An arginine sits on a helix of the MIP18 family-like domain-containing protein from an unclassified Vulcanisaeta, along a face it shares with two lysines and a run of alanine and isoleucine side chains. This partly basic, partly nonpolar surface is the target site for a nanobody of 126 residues.

The target sequence is: MIHENAKGDTNDEINFITNISNNDIIKKLIAIFRAINDPEIPINIYDLGLIYEVSLINNELRIKMTLTAVGCPYWNQIFDEMKKNIINALGNILNINNINIELIIDPPWTPIRMTKYGREMYKTLYGFDPAEQWLKERNEFEEEQEEI

The starting nanobody is: QVQLVESGGGLVQAGGSLRLSCAASGRTSDLLYLGWFRQAPGKEREIVGAIVTVVGKTYYADSVRGRVTISRDYAQNTVYLQMNSLKPEDTAVYYCAASDDDPAGGFSRPEDADYWGQGTQVTVSS

Co-folded model of the target and the binder:
């Protein structure tokens, strides 16, 4: 039986691909991402599933991520804030001399990427689960392809 | 592995101010969240506010926004709750709380806390 109430939630799964194996570092990264909200949806960028991959290679931290809307004017601010926070929190621990943030358009973001908590926050704000809505629209599109 | 000890509670008149302290000891370098909850008589324990330790960002419950400030002394591993313009409805036991995990939702529910202090009573008289 799991008796730790904070550990009983879904926070054991990492919502991005990573070569970093130190759990304490991963937890710090997630906390940094959770401190940054999307400028259009008031939900943090981790729970929106905007972070695809975080890799440490040759003292360079490489982040592959996306945006919920193409052409968002605030993406430079988001990247600058993220780099600043990572350097302040992890720069010496990981001996980071550079942070590279790559914007990924393919594969495109979908609401399926959101964490359970992100979907709950969205539902509280907007009245529906965006992942369920997205799946429903995909199913309706597939049925329109003329097969019983 | 982390111990939290609150101090600074007491009786204060409405409109007054009070500063609570929470000293953290033990394996504190792994803490990700550190903050304050409160429990008024007959009510559930609720967040007052917290700090994200790795970035120093603070956040507050709507019921106290603008009247409280959380600050941290990194050298002494102490977090403070400065409360101003106190109201009788602020009467509660105030708890220091912390997490060394990344809880779903970021640290806002009592279930998100891994460590708790014993609490300090704040009573606001009219």
């Amino acid at each position: 039986m799991i008796h730790e109430n904070a550990k009983g939630d879904t926070n054991d799964e990492i919502n991005f691909i990573t070569n970093i194996s130190n759990n304490d570092i991963i937890k710090k990264l997630i906390a940094i991402f959770r401190a940054i909200n999307d400028p259009e949806i008031p939900i943090n960028i981790y729970d929106l599933g905007l972070i695809y991959e975080v890799s440490l290679i040759n003292n360079e931290l490489r982040i592959k991520m996306t945006l919920t809307a193409v052409g968002c004017p605030y993406w430079n601010q988001i990247f600058d804030e993220m780099k600043k926070n990572i350097i302040n929190a992890l720069g010496n621990i990981l001996n980071i001399n550079n942070i590279n943030i790559e914007l990924i358009i393919d594969p495109p973001w979908t609401p399926i990427r959101m964490t359970k908590y992100g979907r709950e926050m969205y539902k509280t704000l907007y009245g529906f689960d965006p992942a369920e809505q997205w799946l429903k629209e995909r199913n309706e599109f597939e049925e329109e392809q003329e097969e019983i | 592995q982390v111990q939290l000890v609150e101090s600074g509670g007491g009786l204060v008149q409405a409109g007054g101010s009070l500063r609570l302290s929470c000293a953290a000891s033990g394996r504190t370098s792994d803490l990700l969240y550190l903050g304050w909850f409160r429990q008024a008589p007959g009510k559930e324990r609720e967040i007052v506010g917290a700090i994200v330790t790795v970035v120093g960002k603070t956040y507050y419950a709507d019921s106290v926004r603008g009247r409280v400030t959380i600050s941290r002394d990194y050298a002494q591993n102490t977090v403070y709750l400065q409360m101003n313009s106190l109201k009788p409805e602020d009467t509660a036991v105030y708890y220091c709380a912390a997490s060394d995990d990344d809880p779903a939702g970021g640290f806002s529910r009592p279930e998100d806390a891994d460590y708790w202090g014993q609490g300090t009573q704040v009573t606001v008289s009219s």

All structures and binding effects described here are computed predictions, not experimental findings. Residues are numbered sequentially along each chain, without an antibody numbering scheme.

In the starting model, L32 of the binder's CDR1 rests against target K27 and K28, while V52, V54 and V55 of CDR2 cover the patch around target A31 and I32. From CDR3, D101 forms salt bridges with target K7 and K27, and P103 makes a backbone hydrogen bond to the arginine, target R34. Each mutant of the binder is compared with the baseline, the best design up to that point.

If D100E is made in CDR3, the nanobody is predicted to bind the target less well. Aspartate and glutamate both only graze target K27, and the extra methylene preserves the charge. The contacts do not explain the loss, and the starting design remains the baseline.

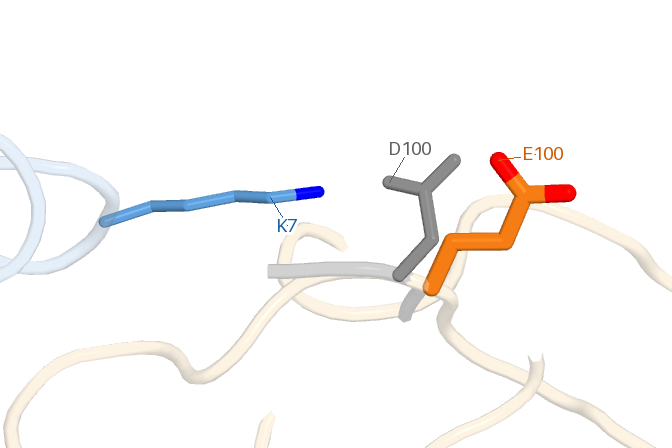
D100E is shown near target K7, with the old side chain in gray, the new one in orange and the target residue in blue. Throughout, dashed lines are the polar contacts of just the one model drawn; the description keeps to bonds found in a majority of the models.

If D100Y and A104R are tested together, the mutant should come out behind the baseline. Binder D100 originally brushes target K27, and A104 lightly meets target N11, R34 and Y117, but the mutant cannot be placed reliably on the target. Both mutations add bulk and make CDR3 less negative beside a basic surface, so either could be responsible. Neither is kept.

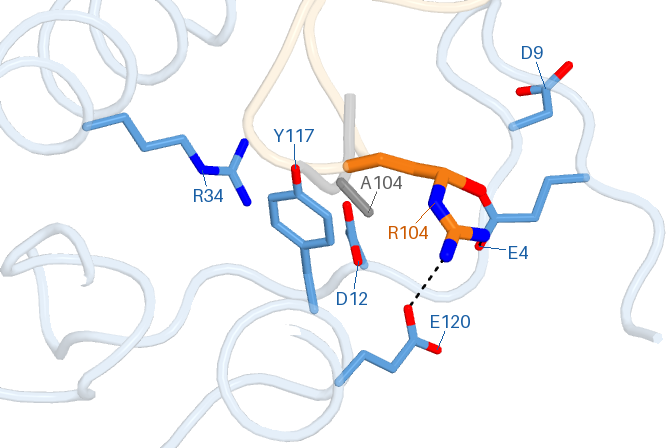
A104R is shown among target E4, D9, D12, R34, Y117 and E120.

Swap in D100E with D102T and the nanobody ends up a stronger predicted binder. Binder D102 lies against target K27 and I30 and makes a backbone hydrogen bond to N11. Threonine keeps that packing, extends it to target A31, and makes its backbone hydrogen bond to R34 instead, while E100 still only skims K27. Because D100E alone is unfavorable, the gain points to D102T, whose small, uncharged side chain plausibly suits this partly nonpolar spot. Both mutations enter the baseline.

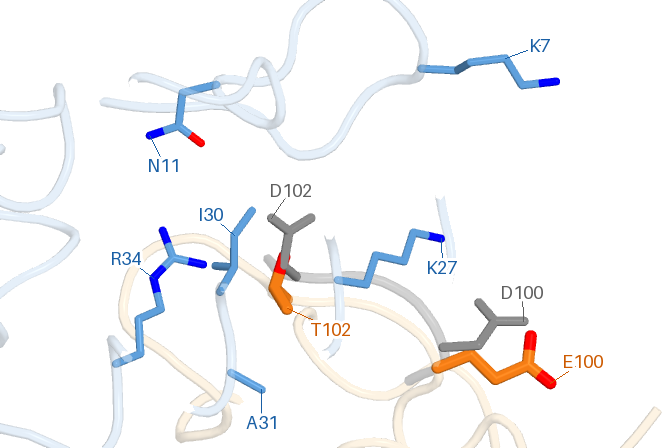
D102T and D100E are shown with target K7, N11, K27, I30, A31 and R34.

With E100Q, the nanobody is expected to bind equally well. The amide makes the same marginal contact with target K27 as the acid, which suggests that charge at this position matters little in this background. The baseline retains E100.

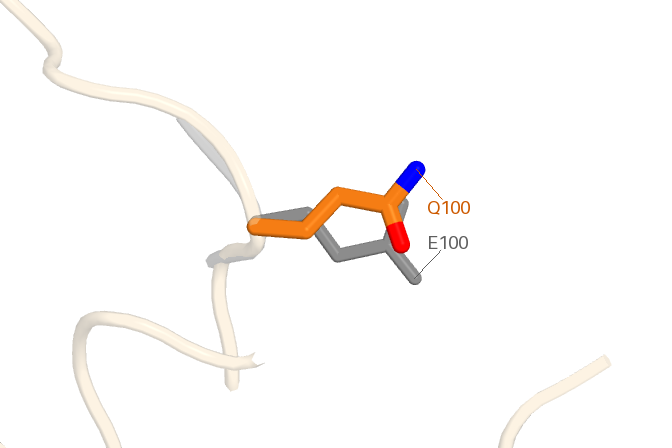
E100Q is shown with no target residue near enough to draw.

A mutant carrying V54Y and T102Y should come out far behind the baseline. In the baseline, V54 of CDR2 leans on target K28, and T102 fits against K27, I30 and A31. The double mutant has no dependable modelled placement. Aromatic rings may be too large where these loops approach the helix, although the two effects cannot be separated, and both mutations are dropped.

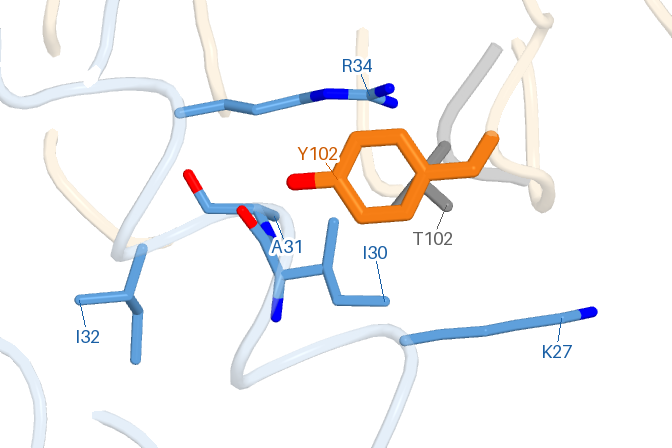
T102Y is shown beside target K27, I30, A31, I32 and R34.

Introduce D30Y and A104P, and predicted binding ends up much like that of the baseline. In CDR1, D30 sits near the like-charged target D24, whereas tyrosine packs against it. In CDR3, proline retains alanine's faint contacts with target R34 and Y117 but loses N11. Relieving the apparent repulsion brings no net benefit in this pairing, and the baseline stands.

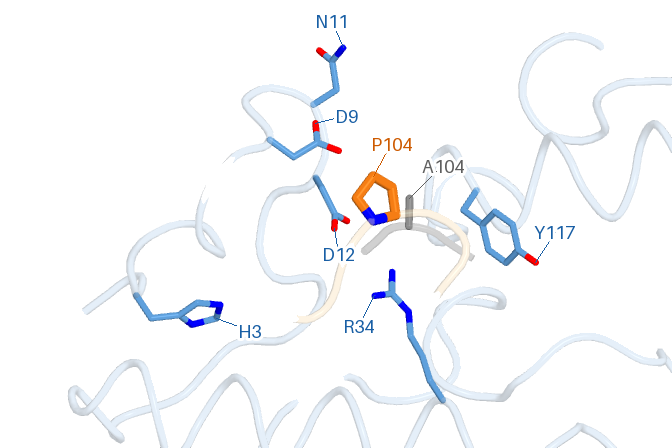
A104P is shown with target H3, D9, N11, D12, R34 and Y117.

If T102I and A104M are made, the nanobody is predicted to bind worse. Isoleucine covers target K27, I30 and A31 as threonine does, but the backbone hydrogen bond to R34 passes from binder position 102 to M104, and the nanobody shifts on the target. The larger side chains may displace the loop, though neither is tested alone. Both are discarded.

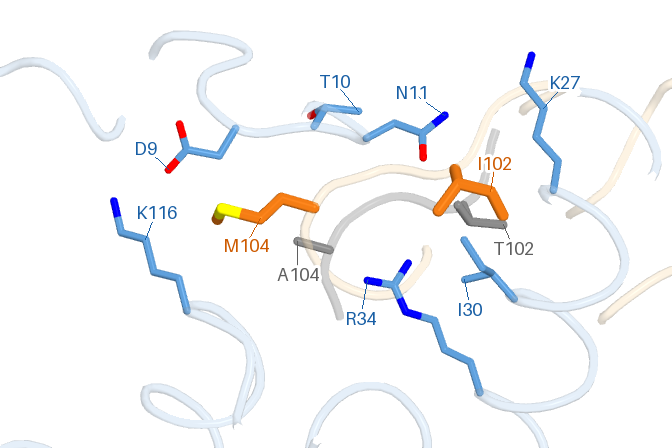
T102I and A104M are shown with target residues including N11, K27, I30 and R34.

Tested together, L32Q and E100Q should fall far behind the baseline. Binder L32 normally lies along target K27 and K28, and E100 hardly reaches K27; for the mutant, no reliable arrangement emerges. Since E100Q alone is neutral, L32Q is the likely cause. Lysine has a long hydrocarbon stem beneath its charge, which leucine probably covers better than a polar amide can. The baseline is unchanged.

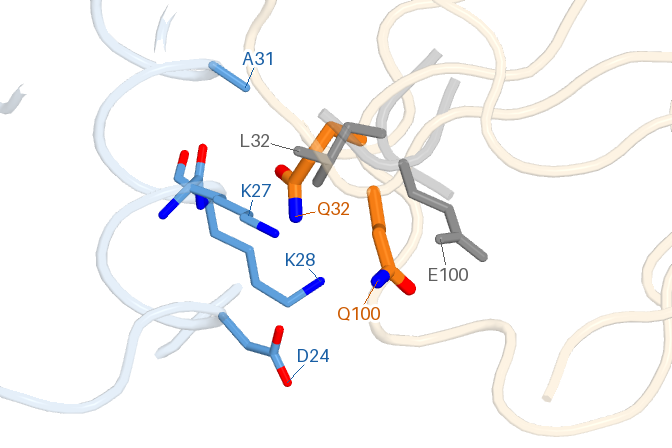
L32Q and E100Q are shown with target D24, K27, K28 and A31.

Swap in S99T and A104P, and the result is a stronger binder in the model. Neither serine nor threonine at CDR3 position 99 holds a lasting contact with the target. At position 104, alanine's glancing contacts with target N11, R34 and Y117 give way to proline packing against D9. Proline and a branched threonine could both restrict the loop's motion, but A104P brings no net gain alongside D30Y, so the credit stays with the pair. Both join the baseline.

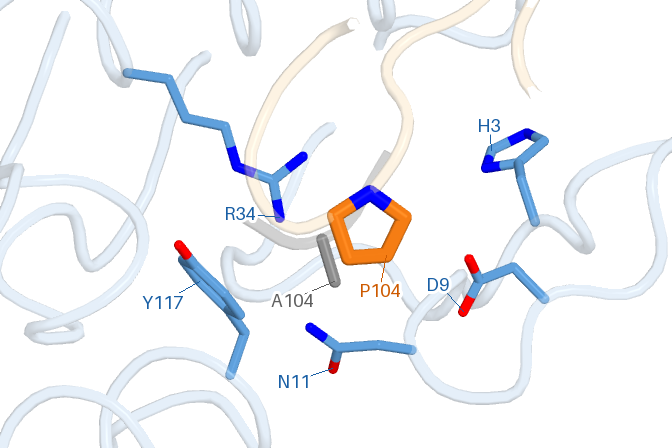
A104P is shown among target H3, D9, N11, R34 and Y117.

If V55I is made in CDR2, predicted binding stays about the same. Valine touches target I32, A35 and N85, and isoleucine keeps I32 and N85. Elsewhere, binder Y33, P104 and G105 gain contacts with target A31, Y117 and D47, respectively, while binder S29, V54 and K57 lose contacts with K28, A31 and A35. These exchanges may roughly cancel, and V55 is retained.

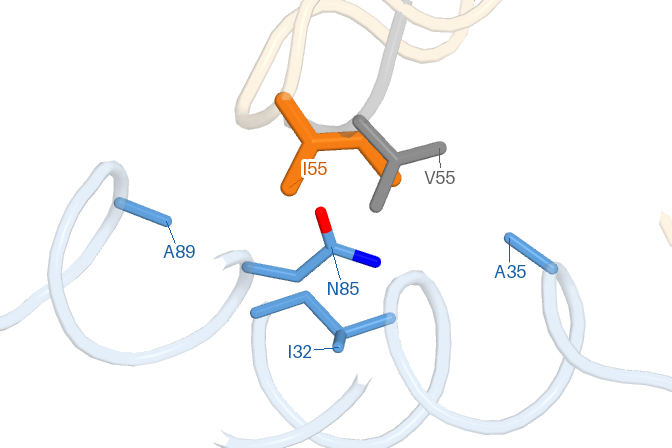
V55I is shown beside target I32, A35, N85 and A89.

If F107L is tested, it should come out ahead of the baseline. Neither side chain at this CDR3 position engages the target consistently, although binder P104 now settles against target Y117. The benefit is presumably indirect, perhaps because the smaller leucine lets the loop sit differently. The same P104 contact appears with the neutral V55I, however, so it is at best a partial explanation. F107L is carried forward.

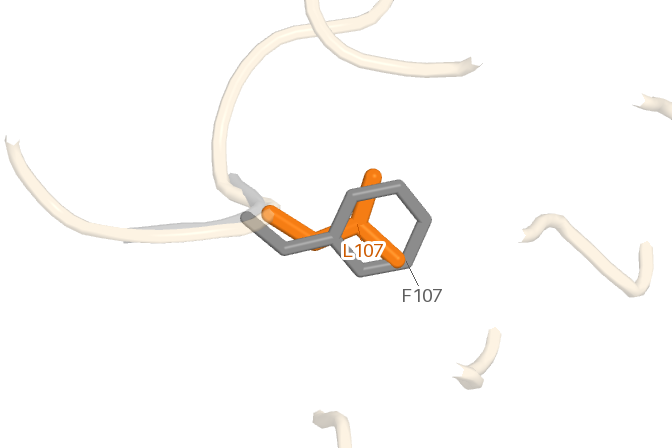
F107L is shown without target residues, as none lies close enough.

Put in L32Q with P103S and the nanobody ends up a much weaker predicted binder. The baseline has L32 against target K27 and K28 and P103 just reaching R34, whereas the mutant's position on the target is uncertain. The loss echoes the earlier L32Q mutant, though replacing proline may also loosen CDR3. Neither mutation is adopted.

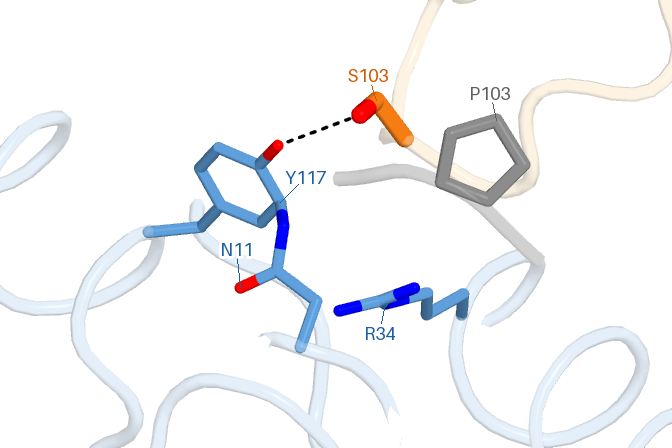
P103S is shown with target N11, R34 and Y117.

When T102E and P104Q are made, the nanobody is expected to bind far worse. Glutamate keeps the packing on target K27, I30 and A31 and adds packing and a salt bridge with R34, but lacks threonine's backbone hydrogen bond to that arginine. Glutamine, like proline, rests on target Y117. The cost of partly burying a carboxylate, or of freeing the loop, may outweigh the new ion pair. The baseline keeps T102 and P104.

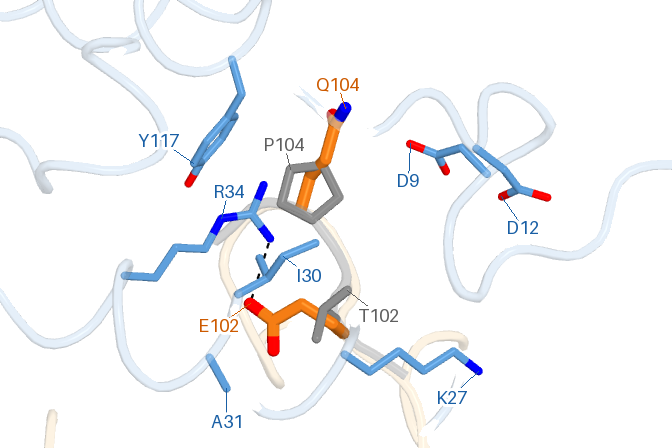
T102E and P104Q are shown with target residues including K27, I30, A31, R34 and Y117.

The combination of D30E and L32N should trail the baseline. Binder E30 remains close to the acidic target D24 and loses the salt bridge that D30 makes with K28. Asparagine at position 32 touches target A31 in place of leucine's K27 and K28. Both changes appear to loosen the hold of CDR1 on the lysines, so neither can be singled out, and neither is kept.

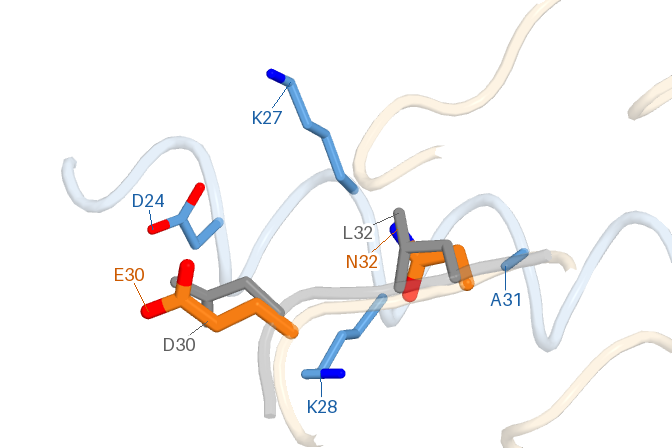
L32N and D30E are shown with target D24, K27, K28 and A31.

Swap in P103D and the modelled nanobody ends up a weaker binder. Proline's slight contact with target R34 is replaced by a salt bridge to target K7. Proline may contribute more by shaping CDR3 than aspartate does by pairing with a lysine that binder D101 already engages. P103 stays.

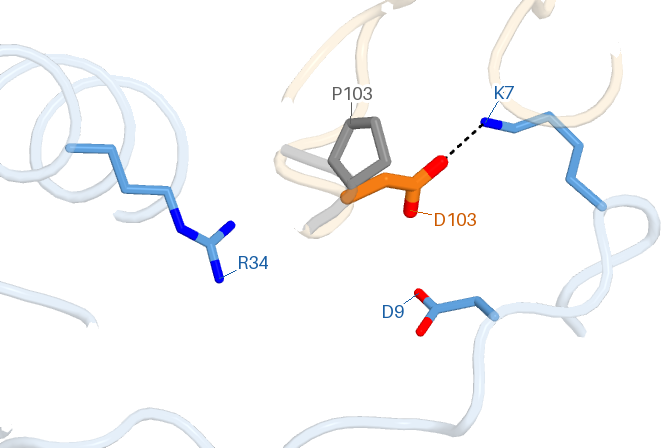
P103D is shown near target K7, D9 and R34.

The best design overall is therefore the F107L mutant, which also carries S99T, D100E, D102T and A104P. It is predicted to bind far better than the starting nanobody, and its interface is modelled with confidence.

Its sequence is: QVQLVESGGGLVQAGGSLRLSCAASGRTSDLLYLGWFRQAPGKEREIVGAIVTVVGKTYYADSVRGRVTISRDYAQNTVYLQMNSLKPEDTAVYYCAATEDTPPGGLSRPEDADYWGQGTQVTVSS

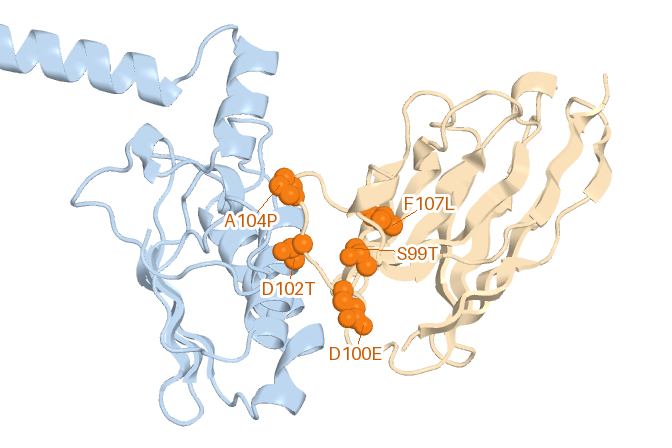
The whole final complex is shown with the target in pale blue, the binder in pale orange and the side chains that differ from the start as orange spheres.

For this target, the predictions favor compact side chains laid along the helix from K27 to A35. Binder position 32 appears to need a nonpolar residue such as leucine against the stems of target K27 and K28. Binder V54 and V55 cover the patch around target I32, with isoleucine tolerated at 55. Position 102 does best with a small, uncharged threonine that meets target K27, I30 and A31 and allows a backbone hydrogen bond to R34. Around this core, binder D101 pairs with target K7 and K27, S29 and D30 engage K28, and K57 bonds to the backbone of A35, although none of these is tested in isolation.

The favored CDR3 also holds prolines at 103 and 104, the latter against target Y117, together with T99 and L107, which may act through the loop's shape. The predictions argue against polar amides at position 32 and, on the evidence of paired mutations, against bulky replacements at 54, 102 and 104. They also discourage adding acids at 102 or 103 simply because the site is basic, since the mutants that gain salt bridges there are nonetheless predicted to bind less well.